Designing a nanobody for an acidic surface on a Facklamia DUF1858 protein

This site mixes carboxylates with aliphatic side chains across helix, strand and loop. A binder has to replace the water it strips from the charged groups with hydrogen bonds or salt bridges, while fitting against the hydrocarbon beside them. The target is a DUF1858 domain-containing protein from Facklamia, possibly just one domain of it, and the binder is a 124-residue nanobody. All structures and binding outcomes here are computational estimates, and none has been measured.

Target sequence: MNNQVNISQPVSQAVEGRPDLLNLLVEIGFTPLANPKMLATVGRLTSIKKGAKLINVPIDSIIQKLQWNGYEVIDTEEE

Starting nanobody: QVQLVESGGGLVQAGGSLRLSCAASGRTFSILVYGWFRQAPGKEREFVAAIRRISGSTYYADSVKGRFTISRDNAKNTVYLQMNSLKPEDTAVYYCAASRLYPGLTDPGRYDYWGQGTQVTVSS

The two are predicted to dock like this:
């Protein structure tokens, strides 16, 4: 079972086939992604890491919530 | 699949300074926390400092606050521990550690990867 979430991957790719992850991100504050058109456009232009800055949510908080929900968090972007 | 190699240990007089380095290699993209621990003879391994890789947030044991500084050089994939105002009670083997988990950053059992350690000896 692939439970990895790359926080630097485009959000649309990260949530593909993963409705529970998408719902969690919307609950965290990524509310535009609840709209499929926004997911298909904005979700290709941002990542969880970049989006955290845009919605003014600390990335540490998001990582903790992802881990609490059983996801393995990785980040392939070196700062 | 992550290797950690410490360096920079040695003998130093009380009041002196040392900087420890920890070079990380392998699948470091999965690492969320780097930590330093130490173990003196006859004692349990104790937490010294930690840094969250992504945010850069730092955490210190009370016994070293104000004297030790953890930092990270992303370009070299290296974690540092700057140790100032050293005391004989700082004498220990210092270990670099890495974790894929956020909770329990002071708990050695939460760290997945460990270095071999570097000896720091502080003489009076």
């Amino acid at each position: 079972m692939n439970n990895q979430v790359n926080i630097s991957q485009p959000v649309s790719q990260a949530v593909e086939g993963r409705p529970d992850l998408l719902n969690l991100l919307v609950e965290i504050g990524f509310t535009p992604l609840a709209n499929p058109k926004m997911l298909a456009t904005v979700g290709r232009l941002t990542s969880i890491k970049k989006g955290a800055k845009l919605i003014n949510v600390p990335i540490d908080s998001i990582i903790q919530k992802l881990q609490w929900n059983g996801y393995e968090v990785i980040d392939t972007e070196e700062e | 699949q992550v290797q950690l190699v410490e360096s920079g240990g040695g003998l130093v007089q009380a009041g002196g300074s040392l900087r420890l380095s920890c070079a990380a290699s392998g699948r470091t993209f999965s690492i969320l926390v780097y930590g330093w621990f130490r173990q003196a003879p006859g004692k349990e391994r104790e937490f010294v400092a930690a840094i969250r890789r992504i945010s850069g947030s730092t955490y210190y044991a009370d016994s070293v606050k104000g004297r030790f500084t953890i930092s990270r050089d992303n370009a070299k994939n290296t974690v540092y521990l700057q140790m100032n105002s050293l005391k004989p009670e700082d004498t220990a083997v210092y270990y670099c550690a890495a974790s894929r988990l956020y909770p329990g950053l002071t708990d050695p059992g939460r760290y997945d990867y460990w270095g071999q350690g570097t000896q720091v000896t502080v003489s009076s």

Numbering runs sequentially along each chain, without an antibody scheme. Each trial is built on the best design so far and compared with it.

Trial 1 combines Phe29Ser in CDR1 with Pro103Gln and Leu105Ile in CDR3, and the modelled interaction gets stronger. Phe29 packs against target Ile74 and Thr76 and forms a main-chain hydrogen bond with Asp75. Serine keeps that bond and the Thr76 contact but gives up Ile74, so the aromatic ring appears dispensable. Pro103 only grazes target Gln67, and neither Gln103 nor either residue at 105 makes a lasting contact. The contacts do not explain the gain, and no single substitution can claim it. All three are carried forward.

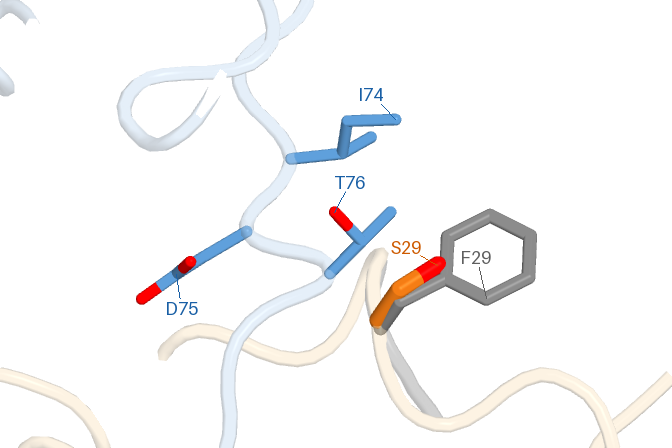
Phe29Ser beside target Ile74, Asp75 and Thr76, with the old side chain gray, the new one orange and target residues blue. The close-ups each come from a single predicted structure, whose polar contacts are dashed; the text goes by what most predictions agree on, which may be fewer bonds.

Trial 2, Ser30Gly in CDR1, is predicted to be neutral. Serine and glycine both just brush target Val73 and Ile74, suggesting that the hydroxyl contributes little. Ser30 stays.

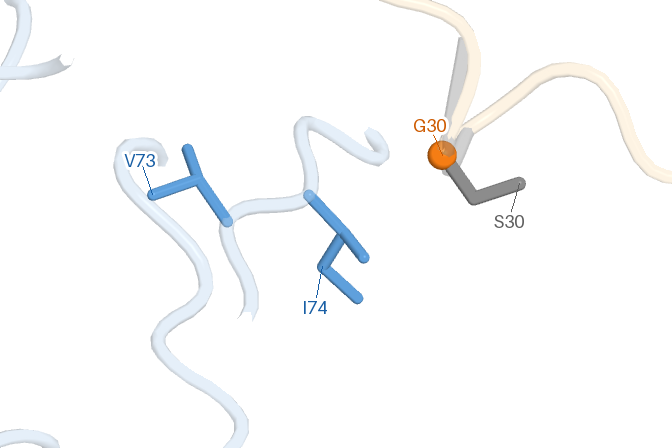
Ser30Gly with target Val73 and Ile74.

Trial 3 makes Ile54His in CDR2, a predicted loss. Ile54 rests against target Ile7, Ile59, Ile63 and Asp75. Histidine keeps these contacts and adds a hydrogen bond to Asp75, but binder Ser57 loses its bond to target Asp60. A flat, polar ring probably suits the isoleucine cluster less well than an aliphatic chain does.

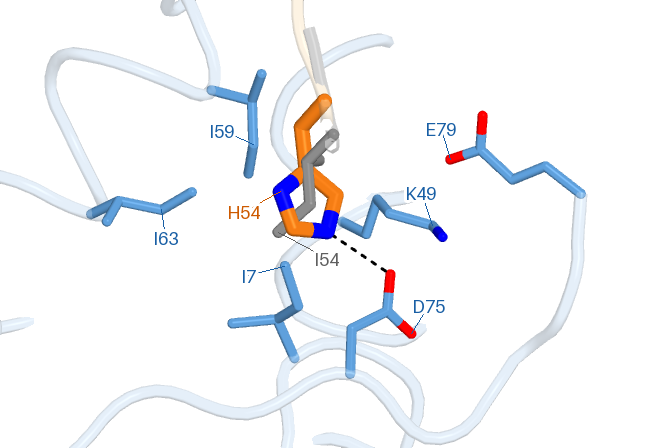
Ile54His among target Ile7, Ile59, Ile63 and Asp75.

In trial 4, Tyr102Lys in CDR3 is predicted to be strongly deleterious. Tyr102 hydrogen-bonds to target Asp60, packs on Asp60 and Ile63, and makes a backbone hydrogen bond to Gln67, all on one helix. With lysine, the complex cannot be modelled reliably. Although lysine could pair with a carboxylate, it probably cannot replace a rigid ring that both covers hydrocarbon and positions a donor.

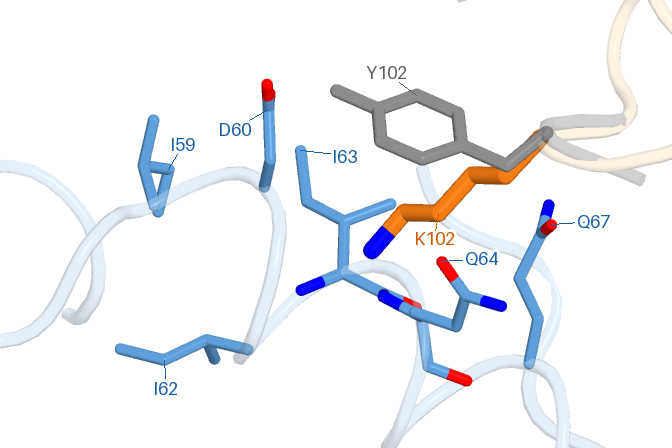
Tyr102Lys laid onto the earlier design's pose, near target Asp60, Ile63 and Gln67.

Trial 5 introduces Arg52Tyr in CDR2, and the modelled interaction gets weaker. Arginine forms a salt bridge with target Asp60, which tyrosine hardly reaches. Binder Ile54 also loses its packing on target Ile63. Removing the charge pair may therefore loosen neighbouring parts of the loop too.

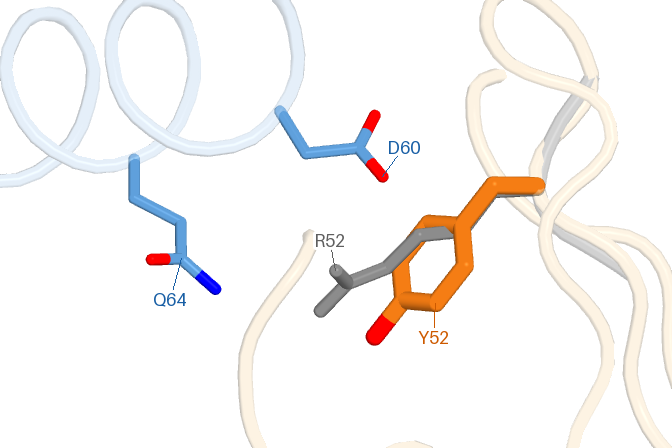
Arg52Tyr with target Asp60 and Gln64.

Trial 6, Ser57Lys in CDR2, is expected to give a much weaker binder. The serine's hydrogen bond to target Asp60 becomes a glancing contact. Binder Arg52 gains packing on Asp60, while binder Asn74 loses contact with target Glu79. Nearby opposite charges do not guarantee a salt bridge, and lysine may simply be too long to put its amine where the hydroxyl sits.

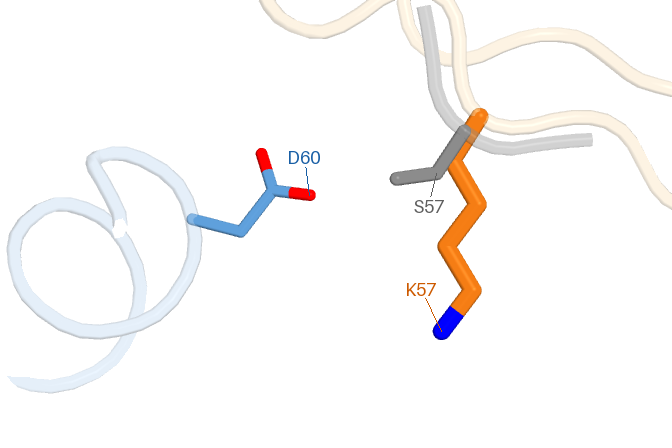
Ser57Lys next to target Asp60.

With Ser55Tyr in CDR2, trial 7 brings a large predicted loss. Ser55 also hydrogen-bonds to target Asp60, and the tyrosine variant has no dependable bound arrangement. Both residues carry a hydroxyl, but tyrosine holds it much farther out on a bulky ring, which likely does not fit here.

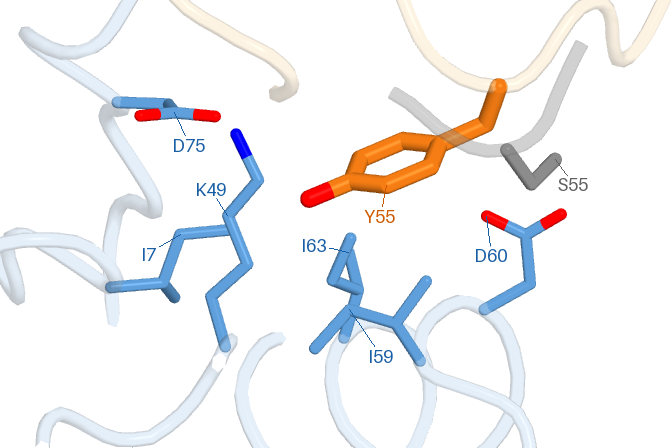
Ser55Tyr near target Ile59, Asp60 and Ile63.

Trial 8 combines Ser29Glu, Arg52Gly and Ser57Leu, and the modelled interaction gets far weaker. The original residues supply the main-chain bond to target Asp75, the salt bridge to Asp60 and a hydrogen bond to Asp60, respectively. The variant cannot be placed with confidence. Removing partners for Asp60 while adding an acid near Asp75 is a plausible cause, though the individual effects cannot be separated.

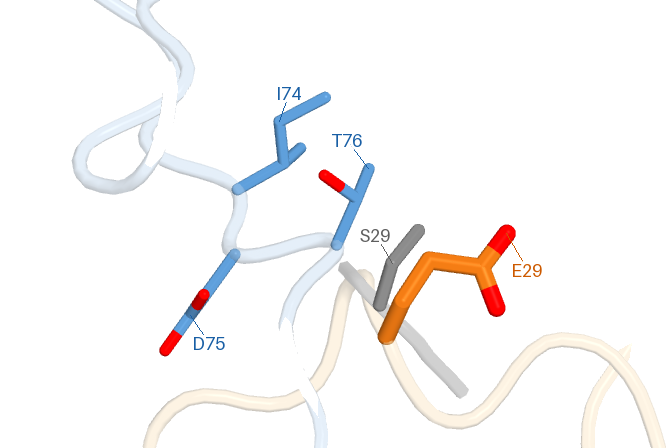
Ser29Glu with target Ile74, Asp75 and Thr76.

Trial 9, Ser30His, leaves predicted binding about the same. Histidine lightly touches target Glu72 as well as Val73 and Ile74, without engaging any firmly. Since glycine behaves similarly, this looks like a tolerant position at the rim. Serine is retained.

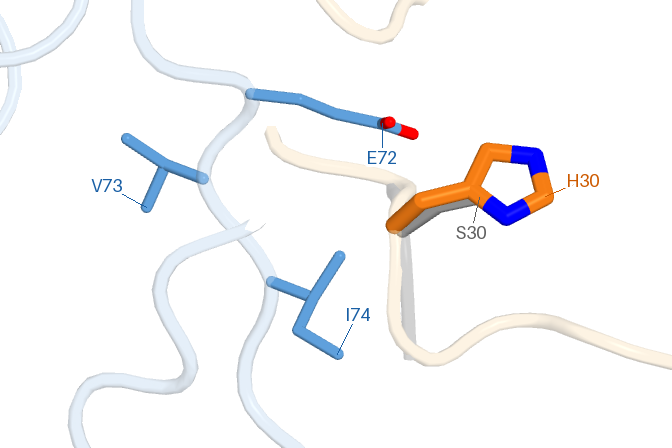
Ser30His beside target Glu72, Val73 and Ile74.

Trial 10 makes Leu32Arg in CDR1, which is predicted to be highly deleterious. Leucine packs on Val73 in the target's strand, whereas the arginine variant yields no trustworthy complex. The target's overall acidity is probably little help to a charge placed against a nonpolar spot.

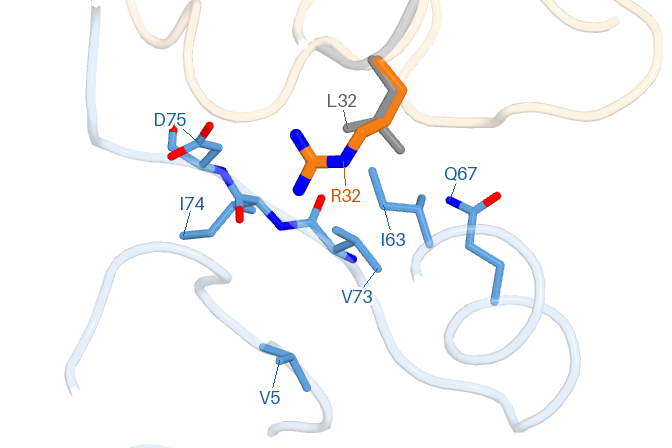
Leu32Arg laid onto the earlier design's pose, near target Ile63, Gln67 and Val73.

Trial 11 brings together Leu32Asp, Arg52Tyr and Arg53Val, and a much weaker binder is expected. These replace the residues that pack on target Val73, pair with Asp60 and hydrogen-bond to the Asp75 backbone, respectively. No reliable binding geometry emerges. Arg52Tyr is already a predicted loss alone, and the other two substitutions presumably add to it in unknown shares.

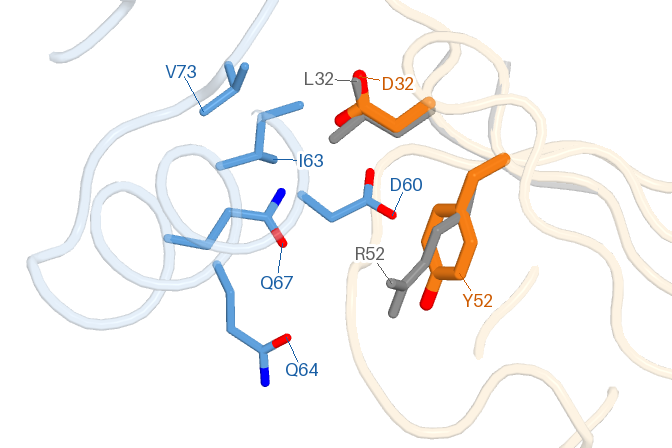
Arg52Tyr and Leu32Asp laid onto the earlier design's pose, near target Asp60, Ile63 and Val73.

In trial 12, Leu32Pro produces a large predicted loss. Leucine's contact with target Val73 again gives way to an uncertain complex. Proline is nonpolar, but it is shorter and constrains the backbone. Taken with the arginine result, this suggests that leucine's shape and reach matter along with its hydrophobicity.

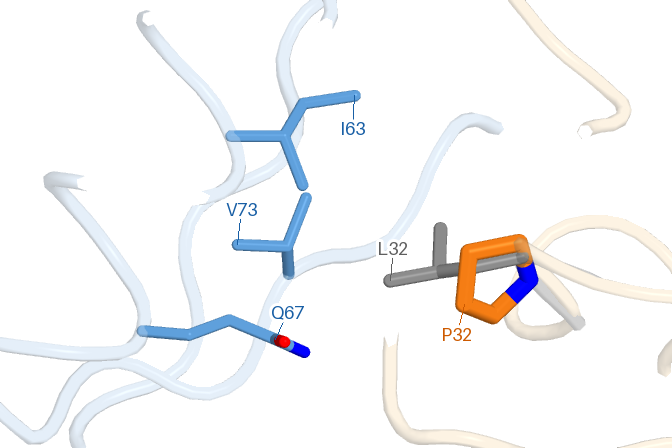
Leu32Pro laid onto the earlier design's pose, near target Ile63, Gln67 and Val73.

Trial 13, Thr28Arg in CDR1, is predicted to be beneficial. Threonine only skims target Glu78, and arginine makes no consistent contact in this model, so direct contacts do not account for the gain. Longer-range attraction to the target's acidic tail is one possibility. Arg28 is carried forward.

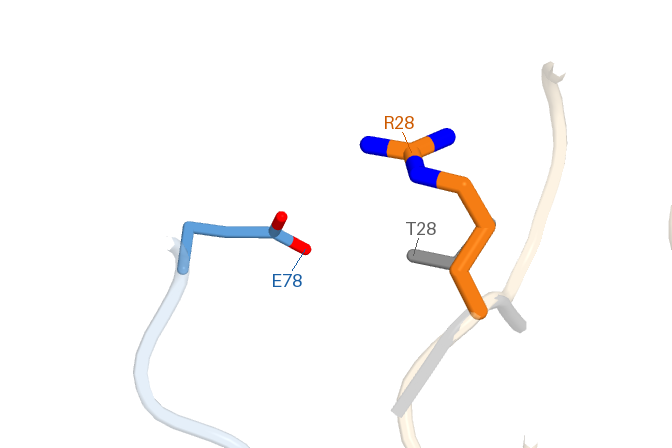
Thr28Arg with target Glu78.

Trial 14 makes Ile54Leu, and the modelled interaction gets stronger. Leucine keeps the packing on target Ile7, Ile59 and Ile63 but lets go of Asp75. Next door, binder Arg53 trades its hydrogen bond to the Asp75 backbone for packing and a salt bridge with that residue. Moving the branch point outward may preserve the hydrophobic fit while leaving the carboxylate to a better partner. Leu54 joins the best design so far.

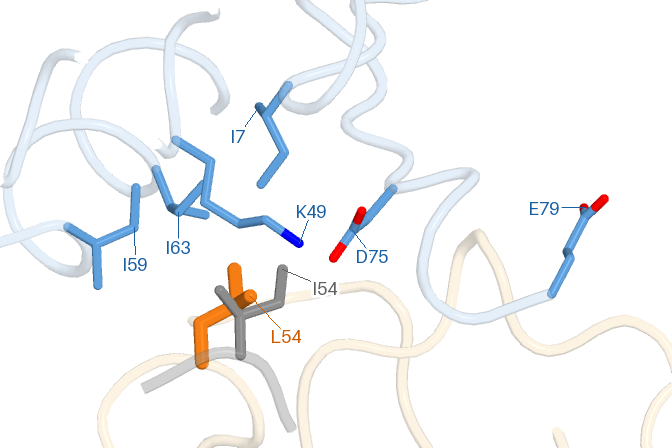
Ile54Leu among target Ile7, Ile59, Ile63 and Asp75.

Trial 15 reverts position 28 with Arg28Thr and is predicted to be strongly deleterious. In the design containing Leu54, Arg28 does engage target Glu78, through a salt bridge and a hydrogen bond to its backbone. Threonine manages only a hydrogen bond, and binder Arg53 loses its packing on target Asp75. This supports a role for a long, positive side chain here, and shows that a residue's contacts can change with substitutions elsewhere.

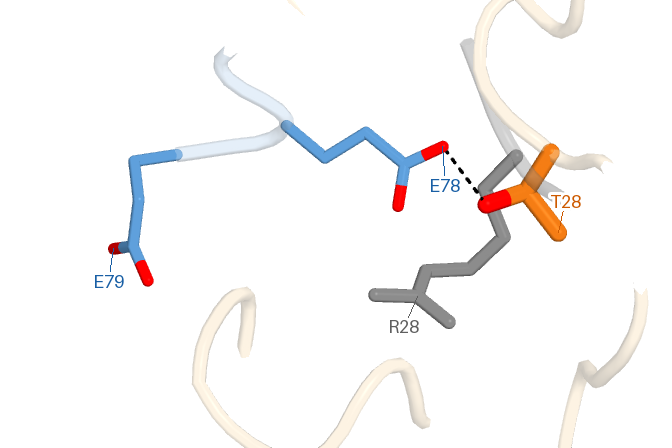
Arg28Thr beside target Glu78 and Glu79.

Trial 16 combines Ser29Glu, Arg100Ser and Tyr102Ile, and is expected to give a far weaker binder. By now Ser29 packs against and hydrogen-bonds to target Glu79, besides its main-chain bond with Asp75. In CDR3, Arg100 and Tyr102 make backbone hydrogen bonds to target Gln67, and the tyrosine also contacts Asp60, Ile63 and Gln64. The variant has no convincing docked structure. Repulsion at Glu79 and loss of the ring could both contribute, but neither is isolated.

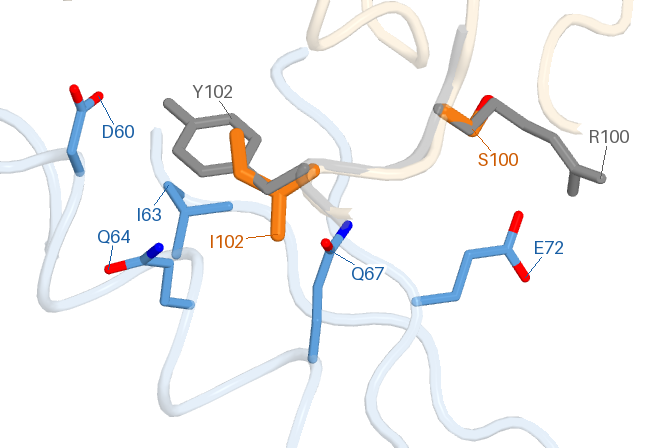
Tyr102Ile and Arg100Ser laid onto the earlier design's pose, near target Asp60, Ile63, Gln64 and Gln67.

Trial 17, with Ser29Asn, Ser30Pro and Leu54Gly, gives a large predicted loss. Beforehand, Ser29 holds target Asp75 and Glu79, Ser30 sits loosely by Val73 and Ile74, and Leu54 covers the isoleucine cluster. Afterwards the binder's placement is uncertain. Glycine cannot fill leucine's space and proline may distort CDR1, although this combination cannot show which substitution matters most.

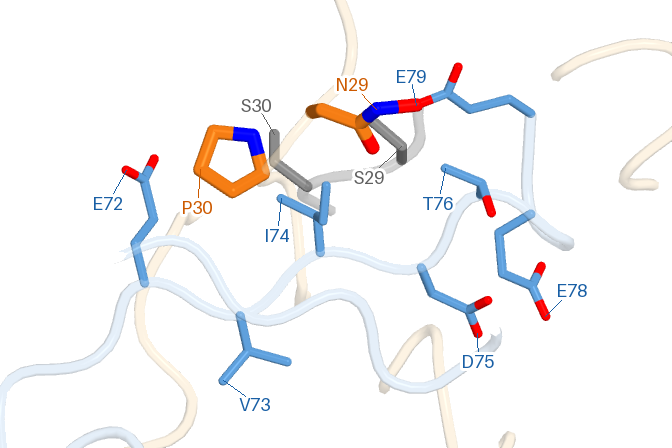
Ser29Asn and Ser30Pro along the target stretch that includes Val73, Ile74, Asp75 and Glu79.

In trial 18, Arg53Gly in CDR2 makes the modelled interaction much weaker. Arg53 packs against and forms salt bridges with both target Asp75 and Glu78, whereas glycine keeps no regular contact. The arginine seems to be an important link to this acidic stretch, and it stays.

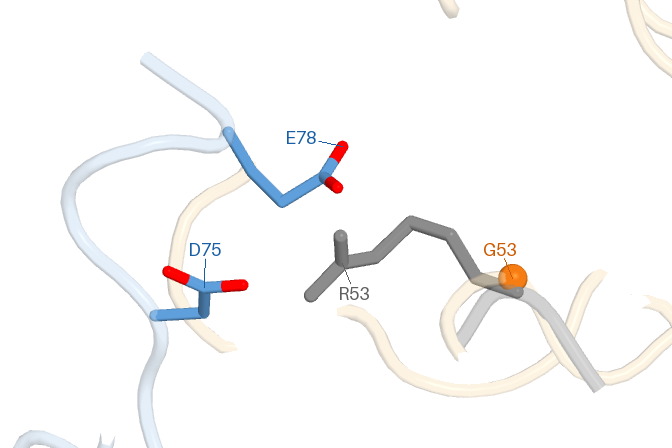
Arg53Gly with target Asp75 and Glu78.

The best design overall comes from trial 14 and carries Thr28Arg, Phe29Ser, Ile54Leu, Pro103Gln and Leu105Ile. It is expected to be a much stronger binder than the starting nanobody, and its interface is modelled with confidence.

Final nanobody: QVQLVESGGGLVQAGGSLRLSCAASGRRSSILVYGWFRQAPGKEREFVAAIRRLSGSTYYADSVKGRFTISRDNAKNTVYLQMNSLKPEDTAVYYCAASRLYQGITDPGRYDYWGQGTQVTVSS

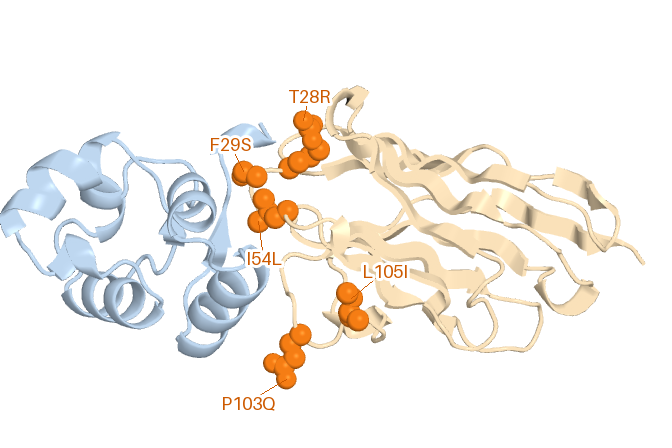
The final complex, with the target pale blue, the binder pale orange and side chains that differ from the start shown as orange spheres.

The predictions favor a binder that meets each acidic region with partners of suitable length. Around target Asp60, that means Arg52, short hydroxyl side chains at 55 and 57, and Tyr102, which also lies along the helix. Around target Asp75, Glu78 and Glu79, it means Arg28 and Arg53, accompanied by Ser29 and framework Arg72, which pairs with Glu78 but is never varied. The nonpolar spots call for aliphatic side chains, with Leu54 on target Ile7, Ile59 and Ile63, and Leu32 on Val73. Binder position 30 accepts glycine or histidine with little predicted effect.

The models argue against long or bulky replacements at 55 and 57, arginine or proline at 32, histidine at 54, lysine at 102, and removal of the arginines at 28, 52 or 53. Added acids look unpromising too, though they appear only in combinations. Positive charge is favored where it can reach a carboxylate without displacing a well-fitted hydrogen bond or hydrophobic contact.